# Nanobody design against the EthD protein of Spongiibacteraceae

Target, ethyl tert-butyl ether degradation protein EthD, numbered from its first residue: MIKVSLMYPYSPDGKFDHEYYKNRHLPLIQEKMGRSCLKYTIDRGVCGDAPNTNPLYIACCHIYSDSIESFYAGFGPRRREIIADVIHYTNISPQMQISDVV

Starting nanobody, numbered sequentially rather than by an antibody scheme: QVQLQESGGGLVQPGGSLRLSCAASGSTISNYWVGWYRQAPGKQREQVATIYPFDITNYADSVKGRFTISRDNAKNTVYLQMNSLKPEDTAVYYCNAIKPLSFLTEEESWGQGTQVTVSS

Folding the sequences together gives this model.
Amino acid sequence: MIKVSLMYPYSPDGKFDHEYYKNRHLPLIQEKMGRSCLKYTIDRGVCGDAPNTNPLYIACCHIYSDSIESFYAGFGPRRREIIADVIHYTNISPQMQISDVV
Amino acid sequence: QVQLQESGGGLVQPGGSLRLSCAASGSTISNYWVGWYRQAPGKQREQVATIYPFDITNYADSVKGRFTISRDNAKNTVYLQMNSLKPEDTAVYYCNAIKPLSFLTEEESWGQGTQVTVSS
């Protein structure tokens, strides 16, 4: 099983609509990817390593797939539709990492 | 920037076969998303077949089971094997290569196109 992490860095000028992300964008990803998206989780950033600091990421999501092959099979054909929706909730460019779940 | 050159088009009878080639130069194509698109006169350009990393493929419903996309990284070339051709497959076929740079950004290149005509 692999996990695709999309992490939106915190920025003083960054805008992020958490309600749209949770209620519209991630459901869109699930719809478009079908069975290739086994599940997803969504994080709202709270703080960094030290108390009373800004979080490193204002928001994250994690998309779980059986394999990298399964992920690309679900995401590849639908990528442009999914990324076209990003402007509706943020002006932040995410960082992306694919990991094995060990 | 990758440069793409299609070849292998021509005139063929219904039920016939053709193999299209998309030869890439200027960059290695192995990490590109490569697809075949087609455009008939007076119609919009439509996706036919795409090959993604790990040789994951996707096909339009109208060609599924008849067309096969494949990649030869050693030759820096993508192929479209077209079998059981029908008059409605008549179009200019274009090769497209997308290099994802990030989640949100990409570089896109198109070939010049090759004509496929299926006629009795």
């Amino acid at each position: 099983m692999i996990k695709v992490s999309l992490m939106y860095p915190y920025s003083p000028d960054g805008k992020f609509d958490h309600e749209y992300y949770k209620n519209r964008h991630l459901p869109l990803i699930q719809e478009k990817m079908g069975r290739s998206c086994l599940k997803y989780t969504i994080d709202r950033g709270v703080c960094g390593d030290a108390p009373n600091t800004n979080p490193l990421y204002i928001a994250c999501c994690h998309i779980y797939s059986d394999s990298i092959e399964s992920f690309y099979a679900g995401f590849g054909p639908r990528r442009r539709e999914i990324i076209a929706d990003v402007i509706h909730y943020t002006n932040i460019s995410p960082q992306m990492q694919i990991s094995d779940v060990v | 920037q990758v440069q793409l050159q299609e070849s292998g088009g021509g005139l063929v009878q219904p039920g016939g076969s053709l193999r299209l080639s998309c030869a890439a130069s200027g960059s290695t194509i192995s990490n590109y998303w490569v697809g075949w698109y087609r455009q008939a006169p007076g119609k919009q350009r439509e996706q036919v077949a795409t090959i993604y990393p790990f040789d994951i493929t996707n096909y339009a419903d109208s060609v599924k089971g008849r067309f096969t996309i494949s990649r030869d990284n050693a030759k820096n070339t993508v192929y479209l094997q077209m079998n059981s051709l029908k008059p409605e497959d008549t179009a200019v076929y274009y090769c497209n290569a997308i290099k994802p740079l990030s989640f949100l950004t990409e570089e896109e290149s198109w070939g010049q196109g090759t004509q496929v005509t299926v006629s009795s």

Structures and outcomes alike are computed, not measured: each binding verdict is inferred from how the interface looks in a predicted complex.

## Y52L with P100K

The first candidate changes two loops of the starting nanobody, which serves as the first parent sequence. In CDR2, Y52 lies against G76 and P77 of a target helix. In CDR3, P100 makes only marginal contact with target R79. Once the Y52L, P100K variant is adopted, the binder is predicted to bind the target as before, so the parent sequence stays.

L52 now rests on Y72 instead, and K100 brings a positive charge close to the positive R79, which should be unfavorable. The backbone hydrogen bonds from S102 and F103 to R79 disappear, as does F103's contact with I83. These losses do not explain a level result, and the two replacements cannot be separated.

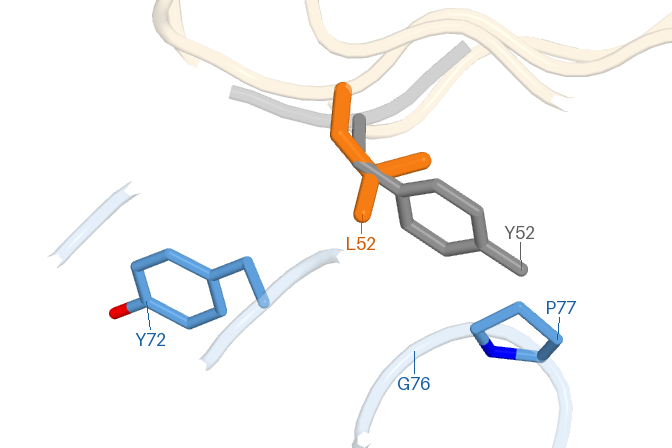
Y52L near target residues Y72, G76 and P77, with the old side chain gray, the new one orange and the target's residues blue. Dashes in these pictures mark polar contacts in a single prediction; only those that persist from model to model count as bonds in the text.

## F54Y with F103Y

This candidate adds a hydroxyl to two aromatic rings. F54, in CDR2, covers I68, E69 and Y72 on the target. F103, in CDR3, reaches L6, F75, I83 and P94, while its backbone hydrogen-bonds to R79. If F54Y and F103Y are engineered into this binder, the target is predicted to find it a tighter partner. Both replacements are carried forward.

Y54 keeps the same three neighbors. Y103 keeps all of its contacts and adds M96, though the S102 backbone bond to R79 is lost. Tyrosine probably suits both places because it stays aromatic while tolerating partly polar surroundings, but the gain belongs to the pair, not to either one.

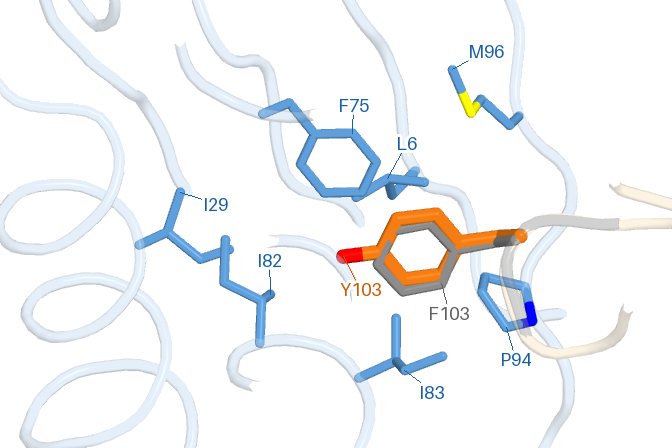
F103Y among target residues L6, I29, F75, I82, I83, P94 and M96.

## E106D

E106, in CDR3, forms salt bridges with two target arginines, R79 and R80. The replacement keeps the negative charge on a shorter side chain. If E106D is tested, it should come out level with the parent sequence, by this prediction, and it is not carried forward.

D106 holds R79 but no longer R80, and the backbone bond from T105 to R79 is also lost. The shorter reach of aspartate likely accounts for the missing partner. Why this costs nothing in the prediction is not clear from the contacts.

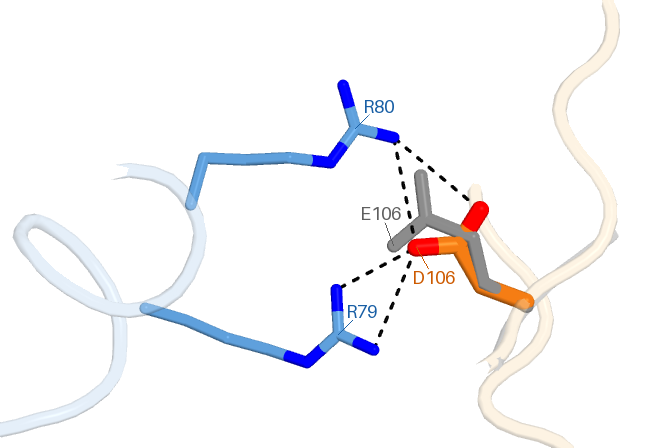
E106D beside target residues R79 and R80.

## Y54L

Y54 lies across I68, E69 and Y72 of the target. The replacement trades its ring for a smaller aliphatic side chain. With Y54L in place, the binder is predicted to underperform the parent sequence by a wide margin, and Y54 is kept.

L54 makes only slight contact with I68. Nearby, Y52 loses P77, while I56 exchanges A73 for I68. Leucine is nonpolar but has no aromatic ring, so it probably leaves much of this helical surface uncovered.

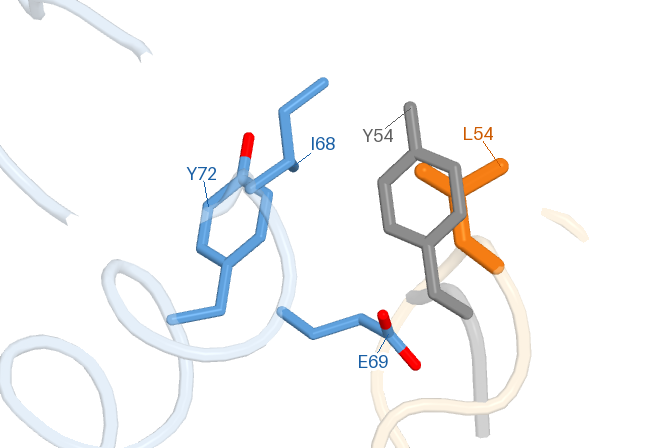
Y54L near target residues I68, E69 and Y72.

## I56V

I56 sits close to Y54 in CDR2 and, in the current parent sequence, touches only A73 of the target. The replacement removes one carbon. In the I56V variant, the binder's predicted hold on the target is stronger, and V56 joins the parent sequence.

V56 contacts E69 and Y72 as well as A73. The smaller side chain may simply fit this crowded patch better, remaining nonpolar while letting the surfaces come together.

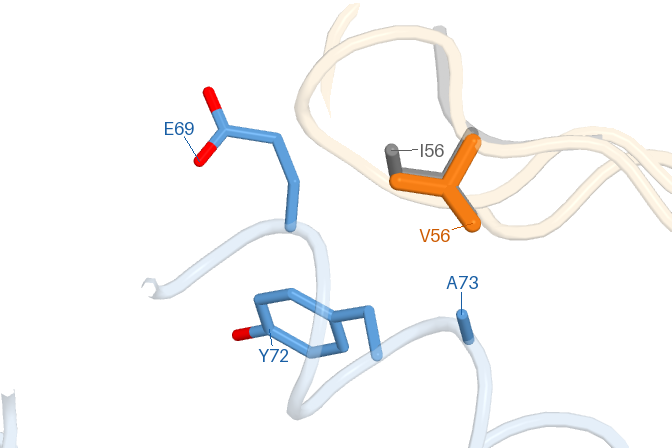
I56V near target residues E69, Y72 and A73.

## E106D, now alongside V56

The same replacement returns in the updated parent sequence, where E106 again bridges R79 and R80. Here the E106D substitution is predicted to reduce affinity for the target, a plain loss, and E106 remains.

This time D106 keeps its salt bridges to both arginines, so the listed contacts do not explain the drop. One possibility is that the shorter side chain holds the pair less comfortably. Taken with the earlier level result, the prediction leans toward glutamate without being emphatic.

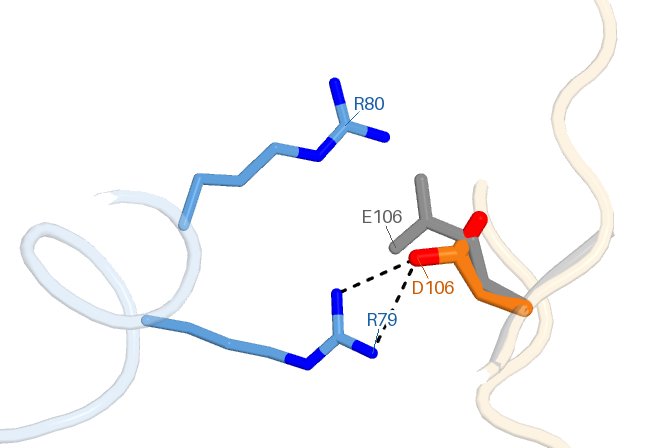
E106D beside target residues R79 and R80, in the binder that carries V56.

## Y103T

Y103 reaches L6, F75, I83, P94 and M96 on the target, and its backbone hydrogen-bonds to R79. Threonine is far smaller and has no ring. Once the Y103T variant is adopted, the binder is predicted to bind the target far more loosely, so the parent sequence is unchanged.

T103 touches only P94, and the backbone bond is gone. The disturbance reaches CDR2: Y52 moves from P77 to Y72, V56 loses A73, and N58 loses P77. The likely reason is size, since threonine cannot fill the space the tyrosine occupies.

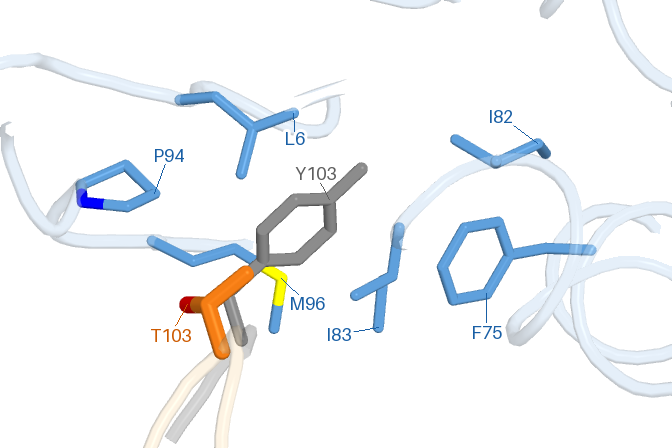
Y103T among target residues L6, F75, I82, I83, P94 and M96.

## W33Y

W33, in CDR1, contacts Y72, F75, G76 and R79 on the target. The replacement is still aromatic, but smaller. If W33Y is engineered into this binder, the target is predicted to find it an unchanged partner, and W33 is retained.

Y33 keeps only R79. So much lost contact would ordinarily suggest a penalty, and the contacts do not show why none is predicted. Tyrosine appears tolerable here, without offering an advantage.

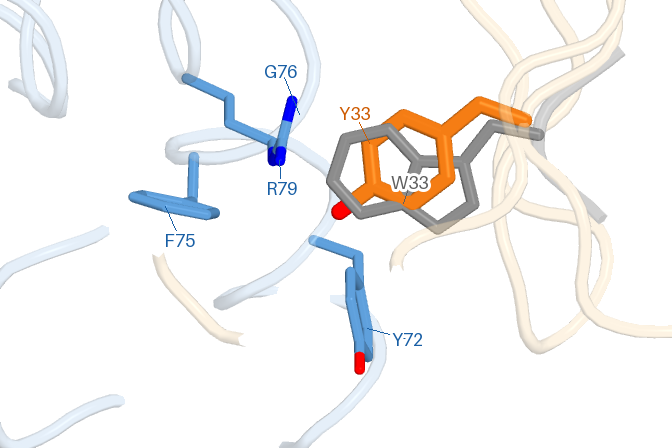
W33Y near target residues Y72, F75, G76 and R79.

## P100I

P100, in CDR3, has no steady target contact in the parent sequence. Isoleucine offers a larger nonpolar side chain. If P100I is tested, it should come out ahead of the parent sequence, according to the prediction, and I100 is carried forward.

I100 now rests against R79. The likely benefit is extra nonpolar surface lying along the carbon chain of that arginine, at a position that previously contributed little.

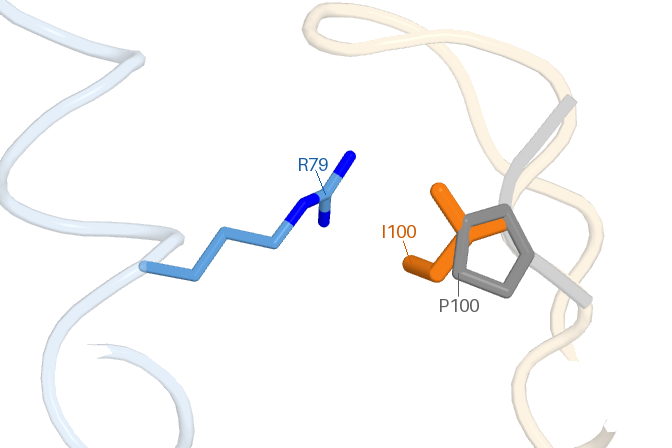
P100I beside target residue R79.

## Y54T

Y54 is again the residue covering I68, E69 and Y72. This candidate puts a small, polar side chain in its place. With Y54T in place, the binder is predicted to fall far short of the parent sequence, and Y54 stays.

T54 makes only slight contact with I68 and Y72, and its neighbor P53 loses Y72. As with leucine, the missing ring is the probable cause; threonine's hydroxyl does not make up for it.

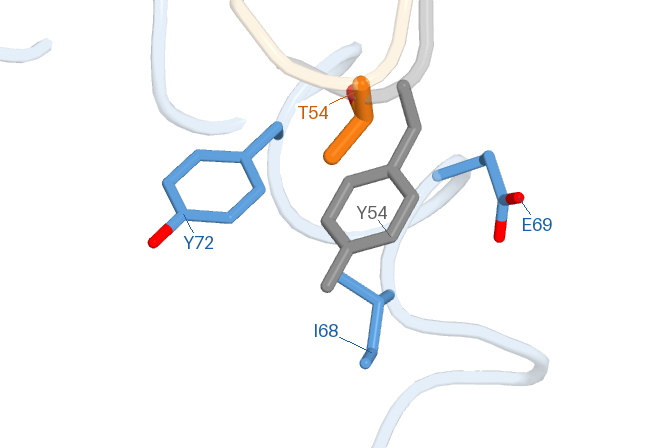
Y54T near target residues I68, E69 and Y72.

## Y52R

Y52 packs against G76 and P77. Arginine replaces its ring with a long, positively charged side chain. In the Y52R variant, the binder's predicted hold on the target is much weaker, and the replacement is dropped.

The model does not place this variant reliably, so no new contacts can be read from it. Charge is a plausible problem, because target arginines R78, R79 and R80 directly follow P77.

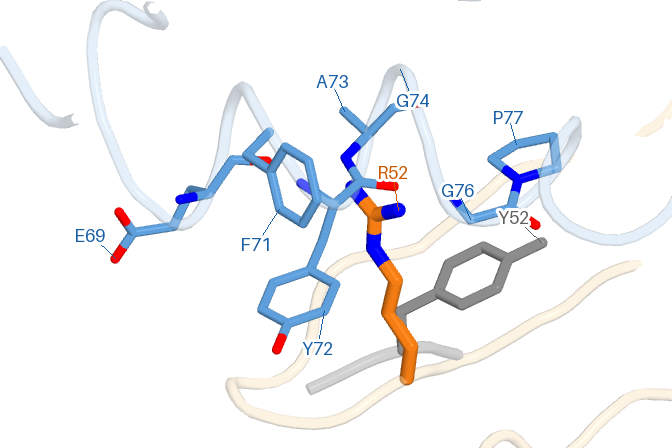
Y52R, laid onto the earlier design's pose, near target residues E69, F71, Y72, A73, G74, G76 and P77.

## Y54F with V56I

This candidate changes two neighbors in CDR2. Y54 covers I68, E69 and Y72; V56 covers E69, Y72 and A73. Together, the Y54F and V56I substitutions are predicted to reduce affinity for the target greatly, and neither is kept.

F54 and I56 retain every one of those contacts, so the contacts do not explain the loss. Lost polarity at 54 and extra bulk at 56 are both possible causes, and this pairing cannot say which matters more.

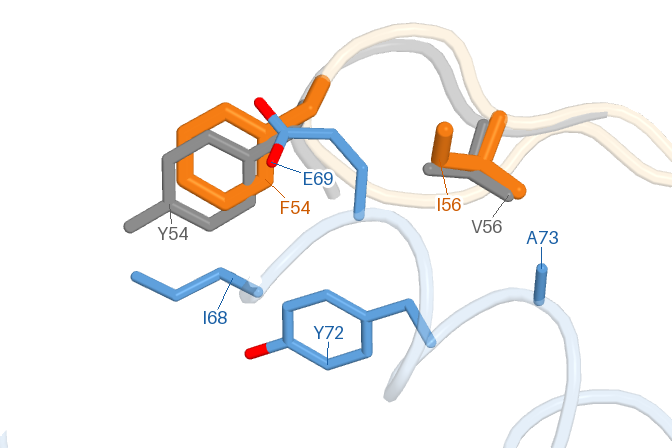
Y54F and V56I near target residues I68, E69, Y72 and A73.

## Y103Q

Y103 still spans L6, F75, I83, P94 and M96, with its backbone bonded to R79. Glutamine is polar and has no ring. Once the Y103Q variant is adopted, the binder is predicted to bind the target far more loosely, and Y103 remains.

The whole binder shifts on the target. Q103 hydrogen-bonds to Y8 and touches V86 and P94, but the backbone bond to R79 is lost. W33 loses G76, Y52 trades P77 for Y72, and Y54 loses Y72, while V56 gains I68 and L104 gains I87. A polar side chain is probably a poor substitute for an aromatic ring in this largely nonpolar pocket.

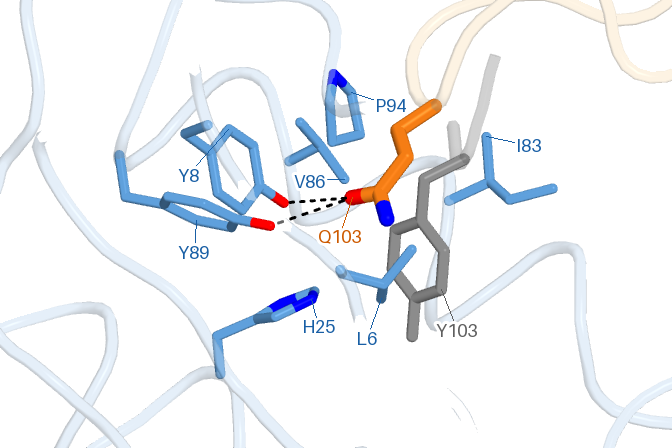
Y103Q, with the old binder laid onto the new pose, among target residues L6, Y8, H25, I83, V86, Y89 and P94.

## Y52L with L104Y

Y52 packs on G76 and P77, and L104, in CDR3, packs on I83, V86, S93 and P94. This candidate replaces both. If Y52L and L104Y are engineered into this binder, the target is predicted to find it a much looser partner, so the parent sequence stands.

L52 keeps G76 but not P77. Y104 loses I83, though its side chain gains a hydrogen bond to the backbone of I92. Elsewhere, W33 loses F75 and P53 loses Y72. The larger tyrosine may crowd the site around L104, but the blame cannot be divided between the two replacements.

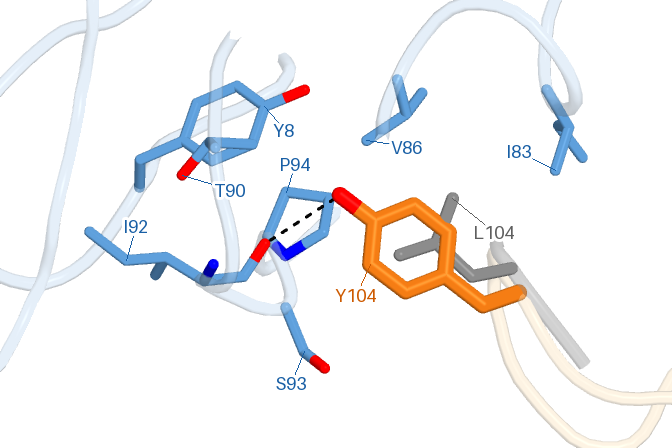
L104Y among target residues Y8, I83, V86, T90, I92, S93 and P94.

## I100E

I100 rests on R79. Glutamate offers that arginine an opposite charge. If I100E is tested, it should come out far behind the parent sequence, by this prediction, and I100 is kept.

E100 still packs on R79 and adds a salt bridge to it, so the contacts alone would suggest an improvement. They do not explain the loss. R79 is already paired with E106, which may leave a second negative charge with little to add.

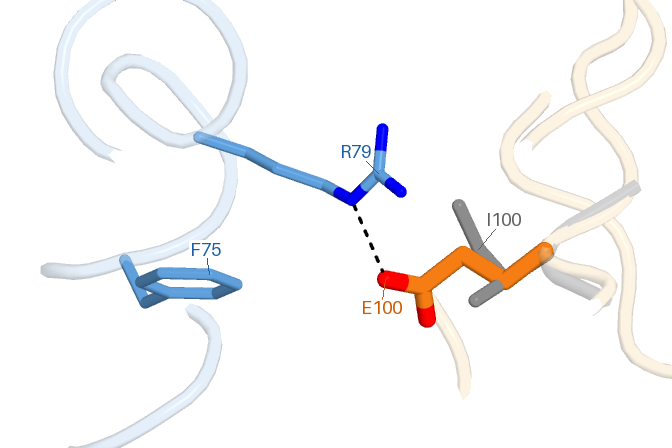
I100E near target residues F75 and R79.

## V56S

V56 packs on E69, Y72 and A73. Serine is smaller still, and polar. With V56S in place, the binder is predicted to underperform the parent sequence, a plain loss, and V56 stays.

The S56 side chain hydrogen-bonds to the backbone of E69 and A73, but it packs only on E69. The new polar bonds probably do not repay the nonpolar contact lost with Y72 and A73.

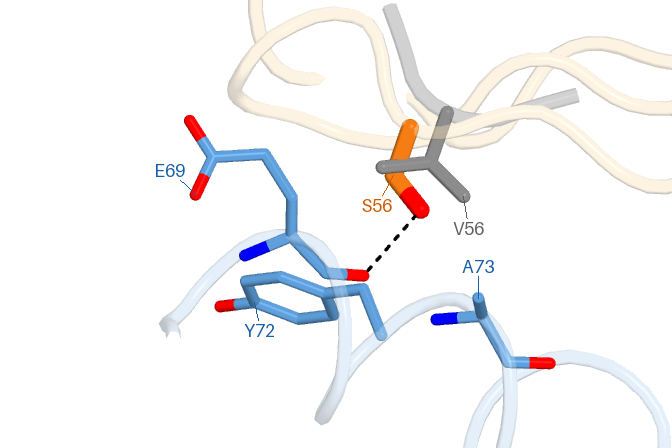
V56S near target residues E69, Y72 and A73.

## N58Y

N58, at the edge of CDR2, touches P77. Tyrosine adds a large aromatic ring. In the N58Y variant, the binder's predicted hold on the target is unchanged, and N58 is retained.

Y58 also packs on P77, and the Y52 side chain gains a hydrogen bond to the backbone of G76. The similar contact at 58 fits a level result, though the added bond brings no visible benefit.

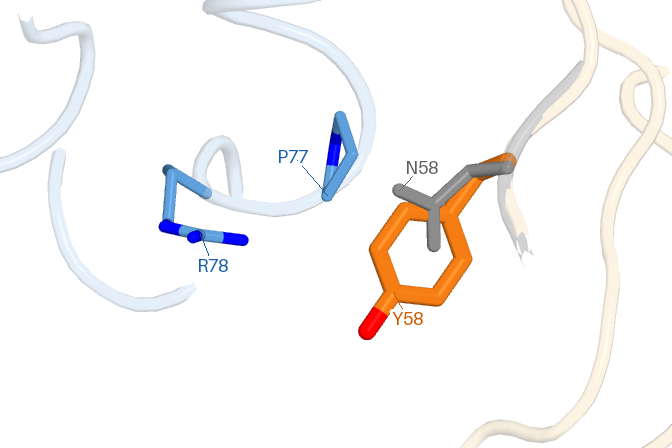
N58Y near target residues P77 and R78.

## The final sequence

The best design overall is the parent sequence that emerges from P100I. It differs from the start by F54Y, I56V, P100I and F103Y, and is predicted to bind far better than the starting nanobody.

Final nanobody: QVQLQESGGGLVQPGGSLRLSCAASGSTISNYWVGWYRQAPGKQREQVATIYPYDVTNYADSVKGRFTISRDNAKNTVYLQMNSLKPEDTAVYYCNAIKILSYLTEEESWGQGTQVTVSS

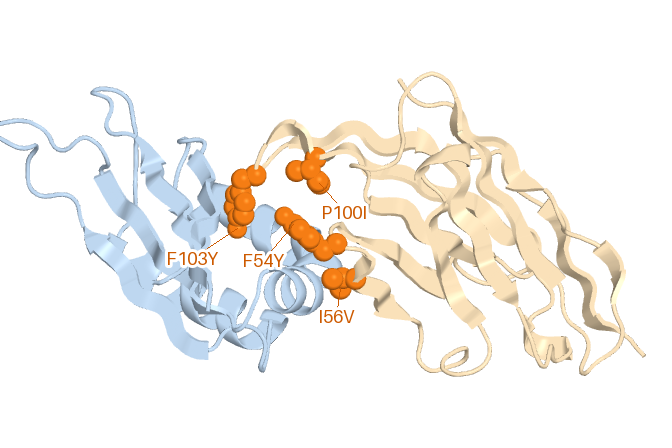
The whole final complex, with the target pale blue, the binder pale orange and the side chains that differ from the start shown as orange spheres.

## What this target wants from a binder

The predictions favor a broad, mostly nonpolar face with aromatic anchors and a negative charge aimed at the arginines.

Position 103 needs a large aromatic side chain to fill the pocket formed by L6, F75, I83, P94 and M96; threonine and glutamine both fare far worse. Position 54 also needs a ring, over I68, E69 and Y72. Leucine and threonine fail there by a wide margin. Tyrosine is favored over phenylalanine at both positions, but only from paired replacements, so that preference is tentative.

Position 56 favors a compact nonpolar side chain. Valine improves on isoleucine, and serine loses ground. Position 100 favors nonpolar isoleucine against R79 over proline or glutamate, even though glutamate forms a salt bridge.

E106 is best kept to face R79 and R80, since aspartate is level once and worse once. E108 also bridges R80, but is never varied. At position 52, arginine is best avoided; leucine appears only in pairs, so its own effect is unknown. The same doubt applies to tyrosine at 104, where leucine is the safer choice. Positions 33 and 58 look more forgiving, as tyrosine is level at each.

Contact counting alone is a poor guide here: some candidates keep or gain contacts and still lose ground.